Substitutions in a minibinder against a Pseudomonas TetR/AcrR family regulator

The target is a TetR/AcrR family transcriptional regulator C-terminal domain-containing protein from Pseudomonas.

Target sequence: AGCQQSFAPQALLEGVEGSVEDQLMAVGTSLLRTLLRPDVSSIEAMVMADKTSHNALSKRHYEAGAAHVIADIDALLRQLHAKALLNVPDPLQAARLFAALFKGSDLLMIARFDQARAEDEIESYCRSAVAMFIAAHGRSDHAG

Starting binder: MSEALREALLEFFDVIPPGTVYDKLGEFFVRRDRRGDDEADEEELAEFLRAAVERQRRRRAAQ

Every structure and binding outcome here is a computed prediction, and nothing was measured.

The first mutant carries V30K, in binder helix 2. The starting design, our initial reference, has no dependable placement on the target, so Val30 has no known partner. The V30K variant is predicted to bind about equally well. Lys30 finds no lasting partner, and the reference stays.

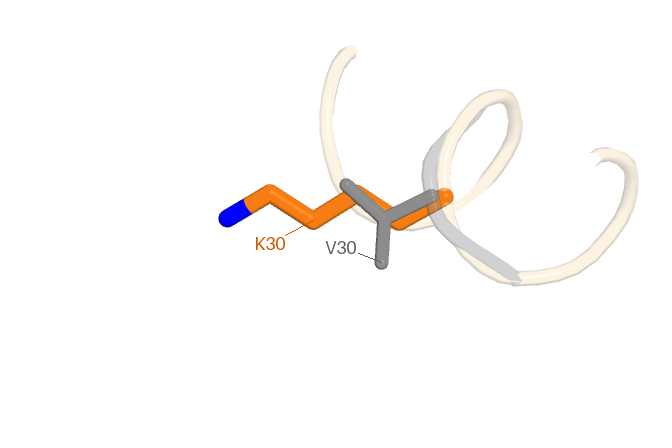
V30K, with no target residue near enough to draw; close-ups show old side chains in gray, new ones in orange and target residues in blue. The close-ups each come from a single predicted structure, whose polar contacts are dashed; the text follows the consensus of the predictions, so the two can differ.

Next come F13T in helix 1 and G19M and D23A in helix 2, also without known partners. If these substitutions are made, the binder is expected to bind worse. The mutant has no reliable placement either, so contacts cannot explain the decline. It is dropped.

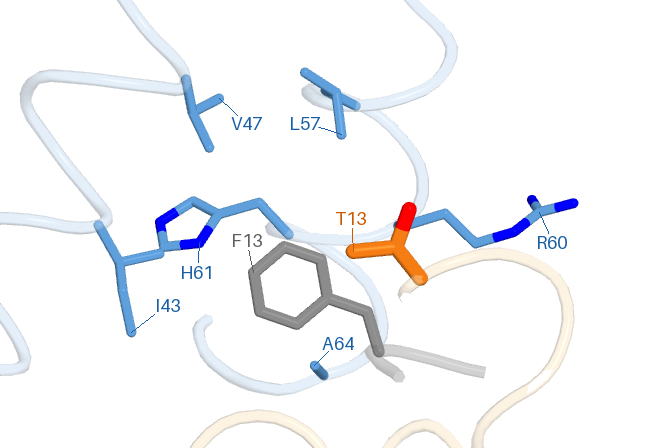
F13T with target Ile43, Val47, Leu57, Arg60, His61 and Ala64.

The next mutant combines D14E in helix 1, L25I in helix 2, and D37P and E39D in the following loop, again on the starting design. The predicted effect is a tighter hold, and this becomes the reference. A defined interface appears: binder Glu14 lies against target Arg60, Ile25 against target Asp39 and Ile43, and Pro37 against target Ser42, Ile43 and Met46. The binder's own Asp39 has no regular partner. Glutamate's longer reach toward arginine and proline's rigid, nonpolar ring could both help, but neither is tested alone.

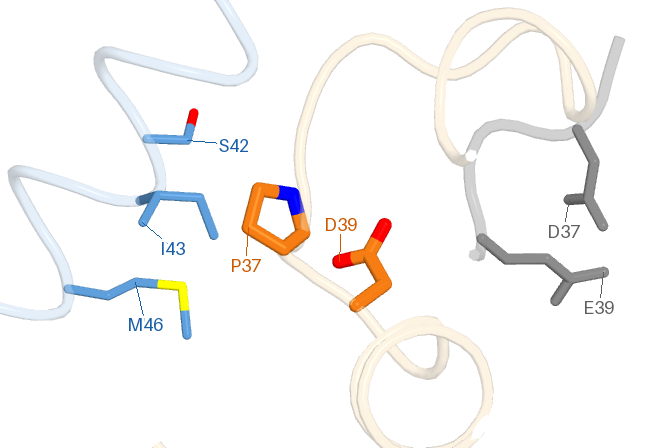
D37P and E39D with target Ser42, Ile43 and Met46, the old binder overlaid on the new pose.

Now consider R6S, F13Y, V21T and F29Y. Binder Arg6 forms a salt bridge with target Asp50 and touches Thr52, while Phe13 nestles among target Val47, Leu57, Arg60, His61 and Ala64. Val21 meets target Phe7 and Ala64, and Phe29 meets target Asp39. This variant is predicted to bind far worse and is discarded. Its placement becomes uncertain, plausibly because it gives up a charge pair while adding hydroxyls to nonpolar side chains at the interface.

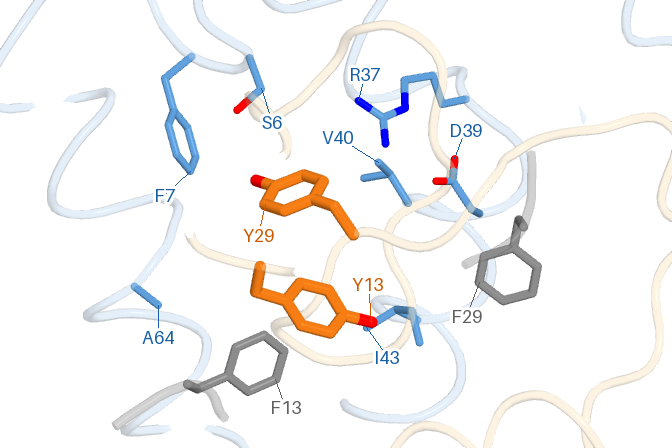
F13Y and F29Y overlaid on the earlier pose, with target residues including Phe7, Asp39, Ile43 and Ala64.

T20K alters a helix 2 residue that has no regular target partner. With it, the binder is expected to bind about as well as before. Lys20 also stays out of the interface, which probably explains the tolerance. The reference is unchanged.

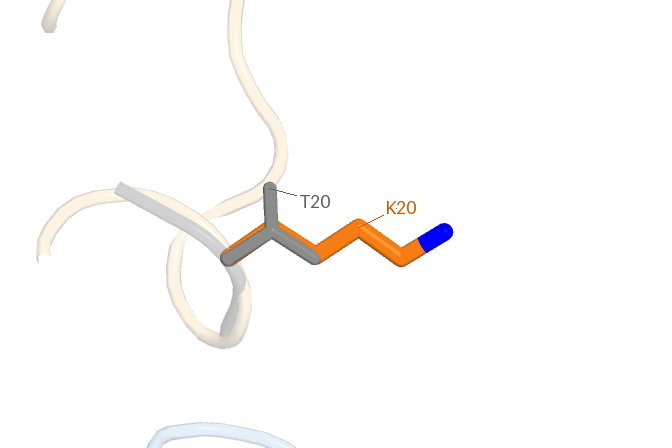
T20K, with no target residue close enough to draw.

P18T replaces a proline in binder helix 2 that rests on target Ala64 and His68. The modelled hold is looser, so proline stays. The mutant cannot be placed with confidence. Because this is a lone substitution, we can infer that proline matters, perhaps through its nonpolar ring or its restraint on the backbone.

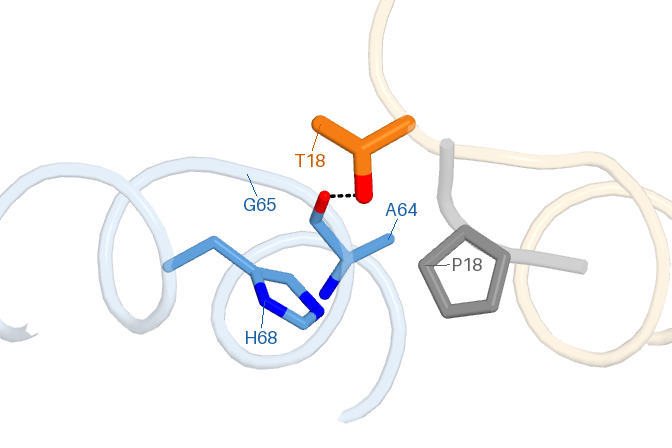
P18T with target Ala64, Gly65 and His68.

L10S, G19P and Y22A come together. Binder Leu10 contacts target Ala56 and Leu57, and Gly19 grazes target Phe7. Binder Tyr22 touches target Phe7 and Val40, with a backbone hydrogen bond to Arg37 and another hydrogen bond to His61. The variant is predicted to bind far worse and is set aside. No dependable pose remains. Shrinking two large side chains probably strips away much of the packing, and the new proline may strain helix 2.

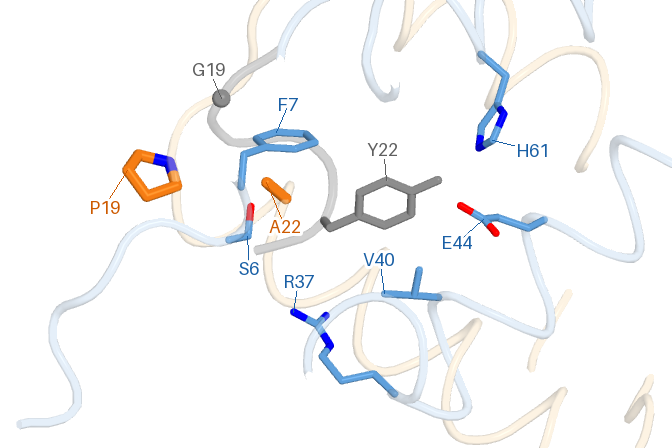
Y22A and G19P overlaid on the earlier pose, with target residues including Phe7, Arg37, Val40 and His61.

The next mutant has F13S, T20F and E42K. Binder Phe13 occupies the patch around target Leu57 and His61, while Thr20 and helix 3's Glu42 lack steady partners. With these changes, the binder is expected to bind far worse, and the reference stands. The docking turns uncertain. F13S is the likeliest cause, since serine cannot fill the space of an aromatic ring, though it is not isolated.

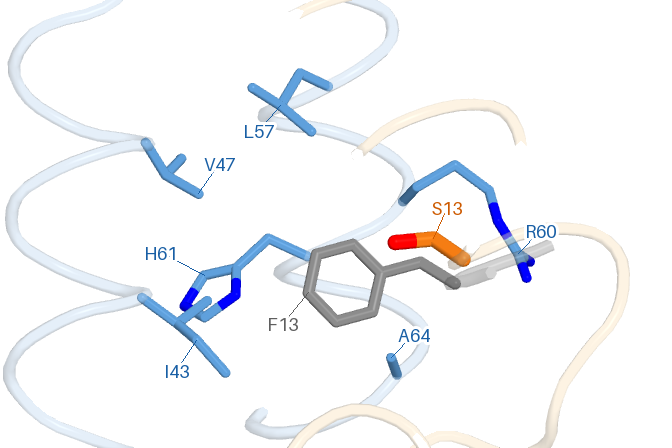
F13S with target Ile43, Val47, Leu57, Arg60, His61 and Ala64.

R34I and A40I change two binder loop residues that do not consistently reach the target. The predicted hold is tighter, making this the reference. Ile34 stays unengaged, but Ile40 reaches target Met46, a natural partner for a larger hydrophobic side chain. Elsewhere, binder Met1 gains target Leu57, Phe29 gains target Ser42, and Gly19 makes a backbone hydrogen bond to target Ser6, so the benefit may be spread across the interface.

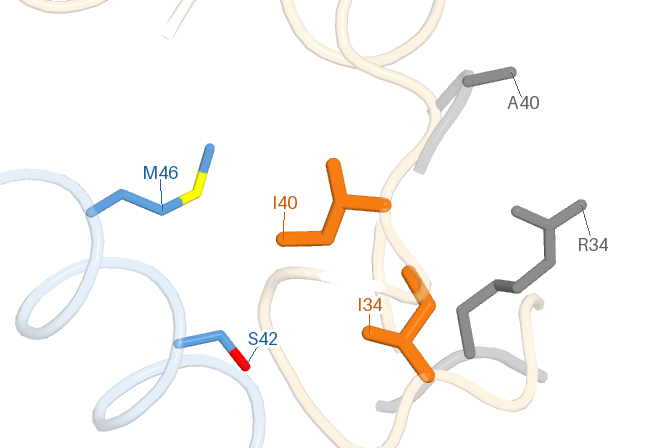
A40I and R34I with target Ser42 and Met46, the old binder overlaid on the new pose.

M1H and G19T follow. Binder Met1 lies on target Met46 and Leu57, and Gly19 has its backbone bond to target Ser6. This variant is predicted to bind worse and is not kept. His1 retains target Met46 but trades Leu57 for Ala49, while Thr19 touches target Ala8 and loses the hydrogen bond. Flexible methionine and tiny glycine may simply fit better than their replacements.

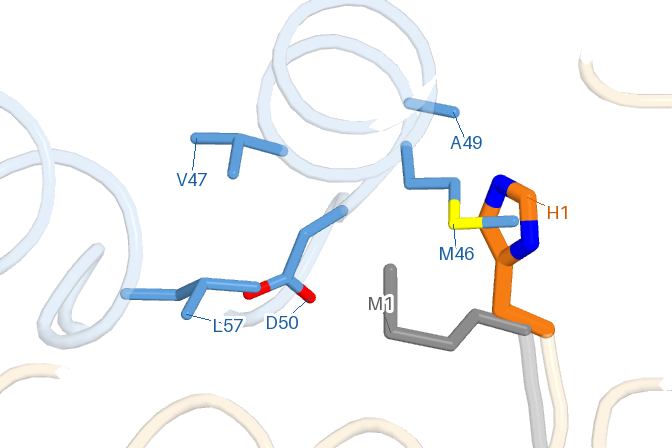
M1H with target Met46, Val47, Ala49, Asp50 and Leu57.

L45F acts in binder helix 3, where Leu45 only brushes target Ile43. With this substitution, the binder is expected to bind better, and the mutant becomes the reference. Phe45 sits properly against target Ile43, probably because the larger ring closes a gap. Binder Tyr22 also gains target Asp39, although Leu9 loses target Leu57 and Phe13 loses target Ala64.

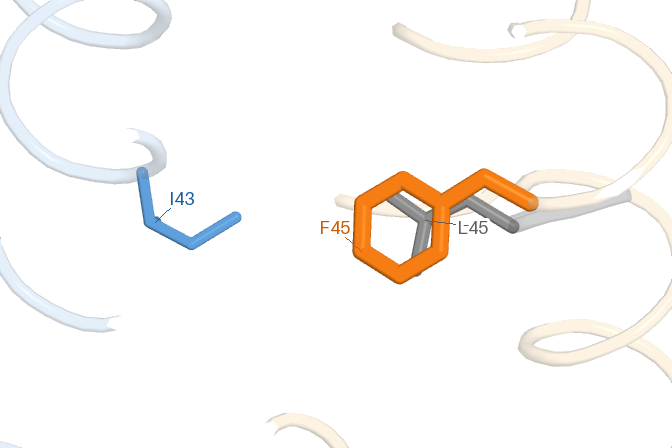
L45F with target Ile43.

Next are R6L, Y22F, F29H and P37S. Binder Arg6 touches target Asp50 and hydrogen-bonds to Thr52. Tyr22 contacts target Asp39, Val40 and Ile43 and keeps its bonds to Arg37 and His61. Phe29 covers target Pro38, Asp39 and Ser42, and Pro37 also meets that serine. The computed hold is far looser, and the mutant is rejected. It has no trustworthy pose. Hydrogen-bonding groups vanish at two positions while two others turn polar, and any of these could be responsible.

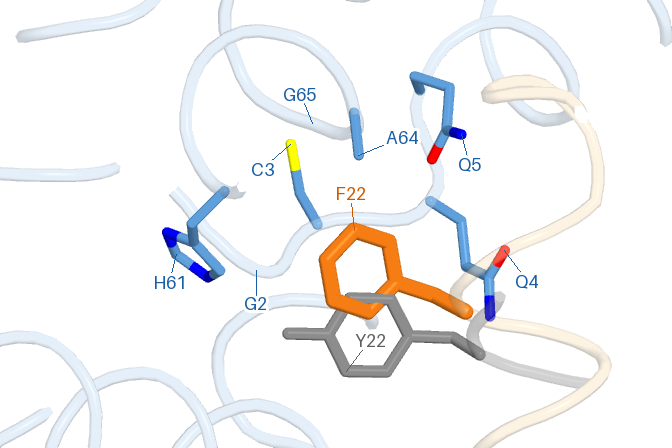
Y22F with target residues including Gln4, His61 and Ala64.

E3D and F12H in helix 1 join K24I in helix 2, all at positions without regular target partners. The variant is predicted to bind better and takes over as the reference. None of the new side chains engages the target, though binder Phe13 regains target Ala64. The contacts do little to explain this gain.

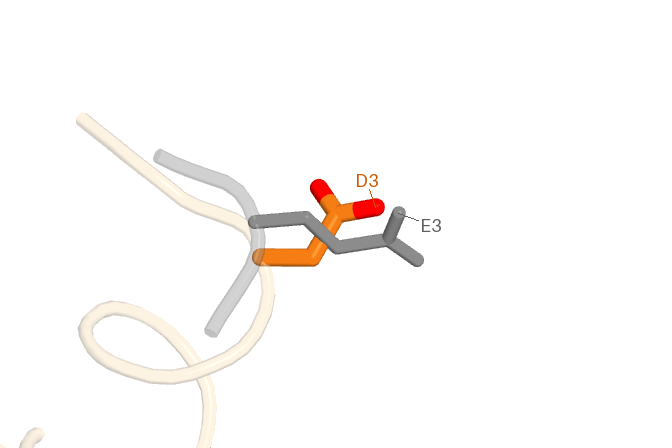
E3D, with no target residue close enough to draw.

Now take M1L, V21A, I25L and R35L. Binder Met1 touches target Met46 and Asp50, Ile25 rests on target Ile43, Arg35 skims target Pro38, and Val21 now lacks a steady partner. If these are made, the binder is expected to bind far worse, so they are dropped. The placement is no longer reliable. Side-chain shape at positions 1 and 25 may matter even when hydrophobicity is preserved, but the causes cannot be separated.

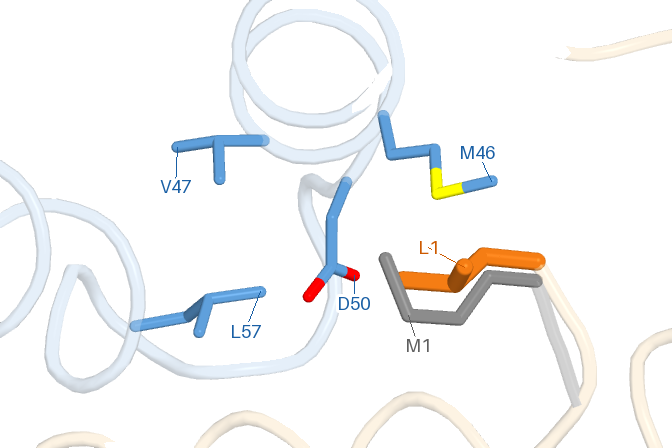
M1L with target Met46, Val47, Asp50 and Leu57.

E47A and R60E alter charged residues of binder helix 3 that make no lasting target contact. The predicted hold is neither tighter nor looser, and the reference stays. Both replacements remain outside the interface, which probably accounts for this, and binder Arg6 loses a contact with target Ser53 at no evident cost.

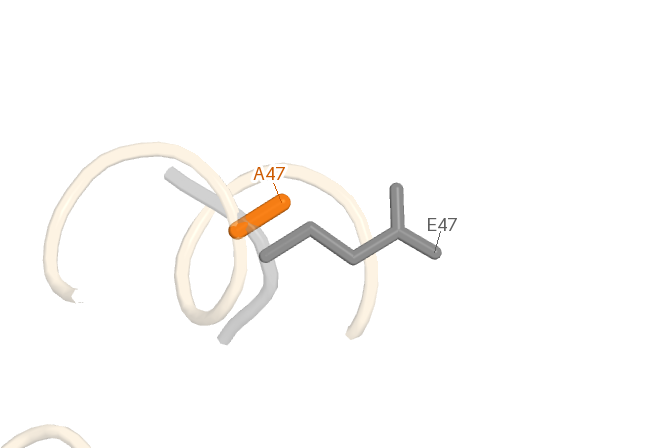
E47A, with no target residue close enough to draw.

L10I, T20K and F48Y are combined next. Binder Leu10 touches target Ala56, Leu57 and Arg60, while Thr20 and helix 3's Phe48 are unengaged. This variant is predicted to bind better and becomes the reference. Ile10 keeps target Ala56 and Leu57, and Lys20 and Tyr48 find no partners. Binder Arg6 gains target Leu57 and loses Ser53, while Met1 loses target Asp50. Helix 1 may seat better with isoleucine, since T20K alone was neutral earlier, but F48Y could also contribute.

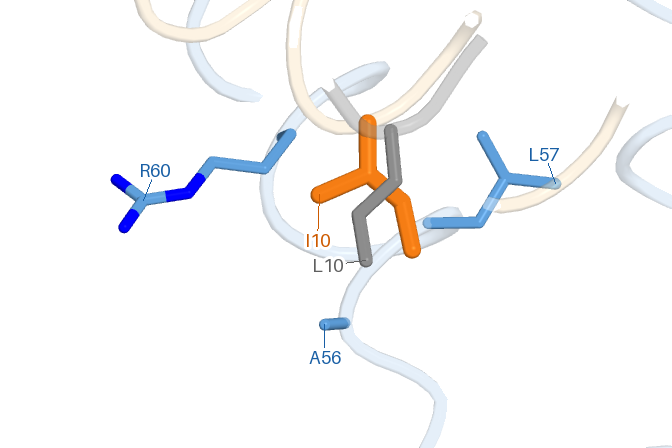
L10I with target Ala56, Leu57 and Arg60.

Another mutant carries I10L, Y22F and P37D. Binder Ile10 lies on target Ala56 and Leu57, Tyr22 on target Asp39, Val40 and Ile43, and Pro37 on target Ser42 and Met46. With these substitutions, the binder is expected to bind far worse, and the reference is retained. Leu10 keeps the same partners. Phe22 shifts to target Phe7, His61 and Ala64, with a backbone bond to Arg37, and Asp37 disengages. Binder Met1 and Arg6 both lose target Leu57, although Met1 gains target Asp50 and Val21 gains target Ala64. Earlier references tolerated Leu10, so the displaced ring and the charged replacement for proline are the stronger suspects.

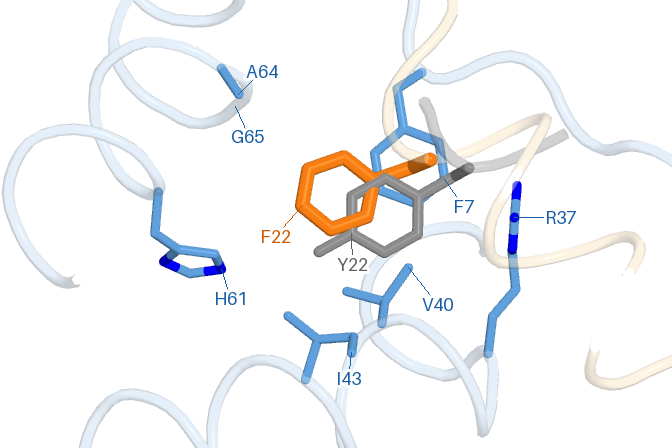
Y22F with target Phe7, Arg37, Val40, Ile43, His61, Ala64 and Gly65.

The best design overall is the reference that acquired L10I, T20K and F48Y. It also carries E3D, F12H, D14E, K24I, L25I, R34I, D37P, E39D, A40I and L45F. It has a confidently modelled interface and is predicted to bind far better than the start.

Final binder: MSDALREALIEHFEVIPPGKVYDIIGEFFVRRDIRGPDDIDEEEFAEYLRAAVERQRRRRAAQ

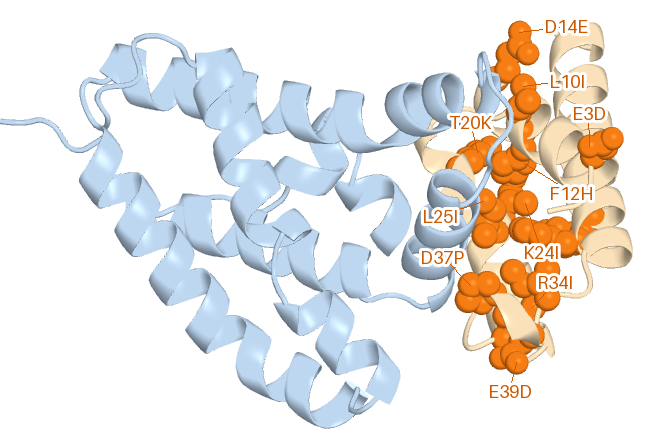
The final complex, with the target pale blue, the binder pale orange and side chains that differ from the start as orange spheres.

The predictions favor nonpolar cover over two areas of the target. Around target Ala56, Leu57, His61 and Ala64, they favor a branched aliphatic side chain at binder position 10 and phenylalanine at 13, flanked by Met1 and by Pro18 on target His68. Along target Pro38 to Met46, they favor binder Tyr22, Ile25 and Phe45 on target Ile43, Phe29 over target Pro38 to Ser42, and Pro37 and Ile40 on target Met46. Charge pairs complete the modelled interface, binder Arg6 with target Asp50 and binder Glu14 with target Arg60, and binder Gly26 makes a backbone hydrogen bond to target Asp39.

The predictions disfavor smaller or more polar residues at binder positions 13, 18, 29 and 37, and replacement of Arg6 or Tyr22. Only positions 18 and 45 have interface preferences tested by single substitutions, so the rest are less certain. Binder positions 20, 47 and 60 lie outside the interface and appear to tolerate changes in charge.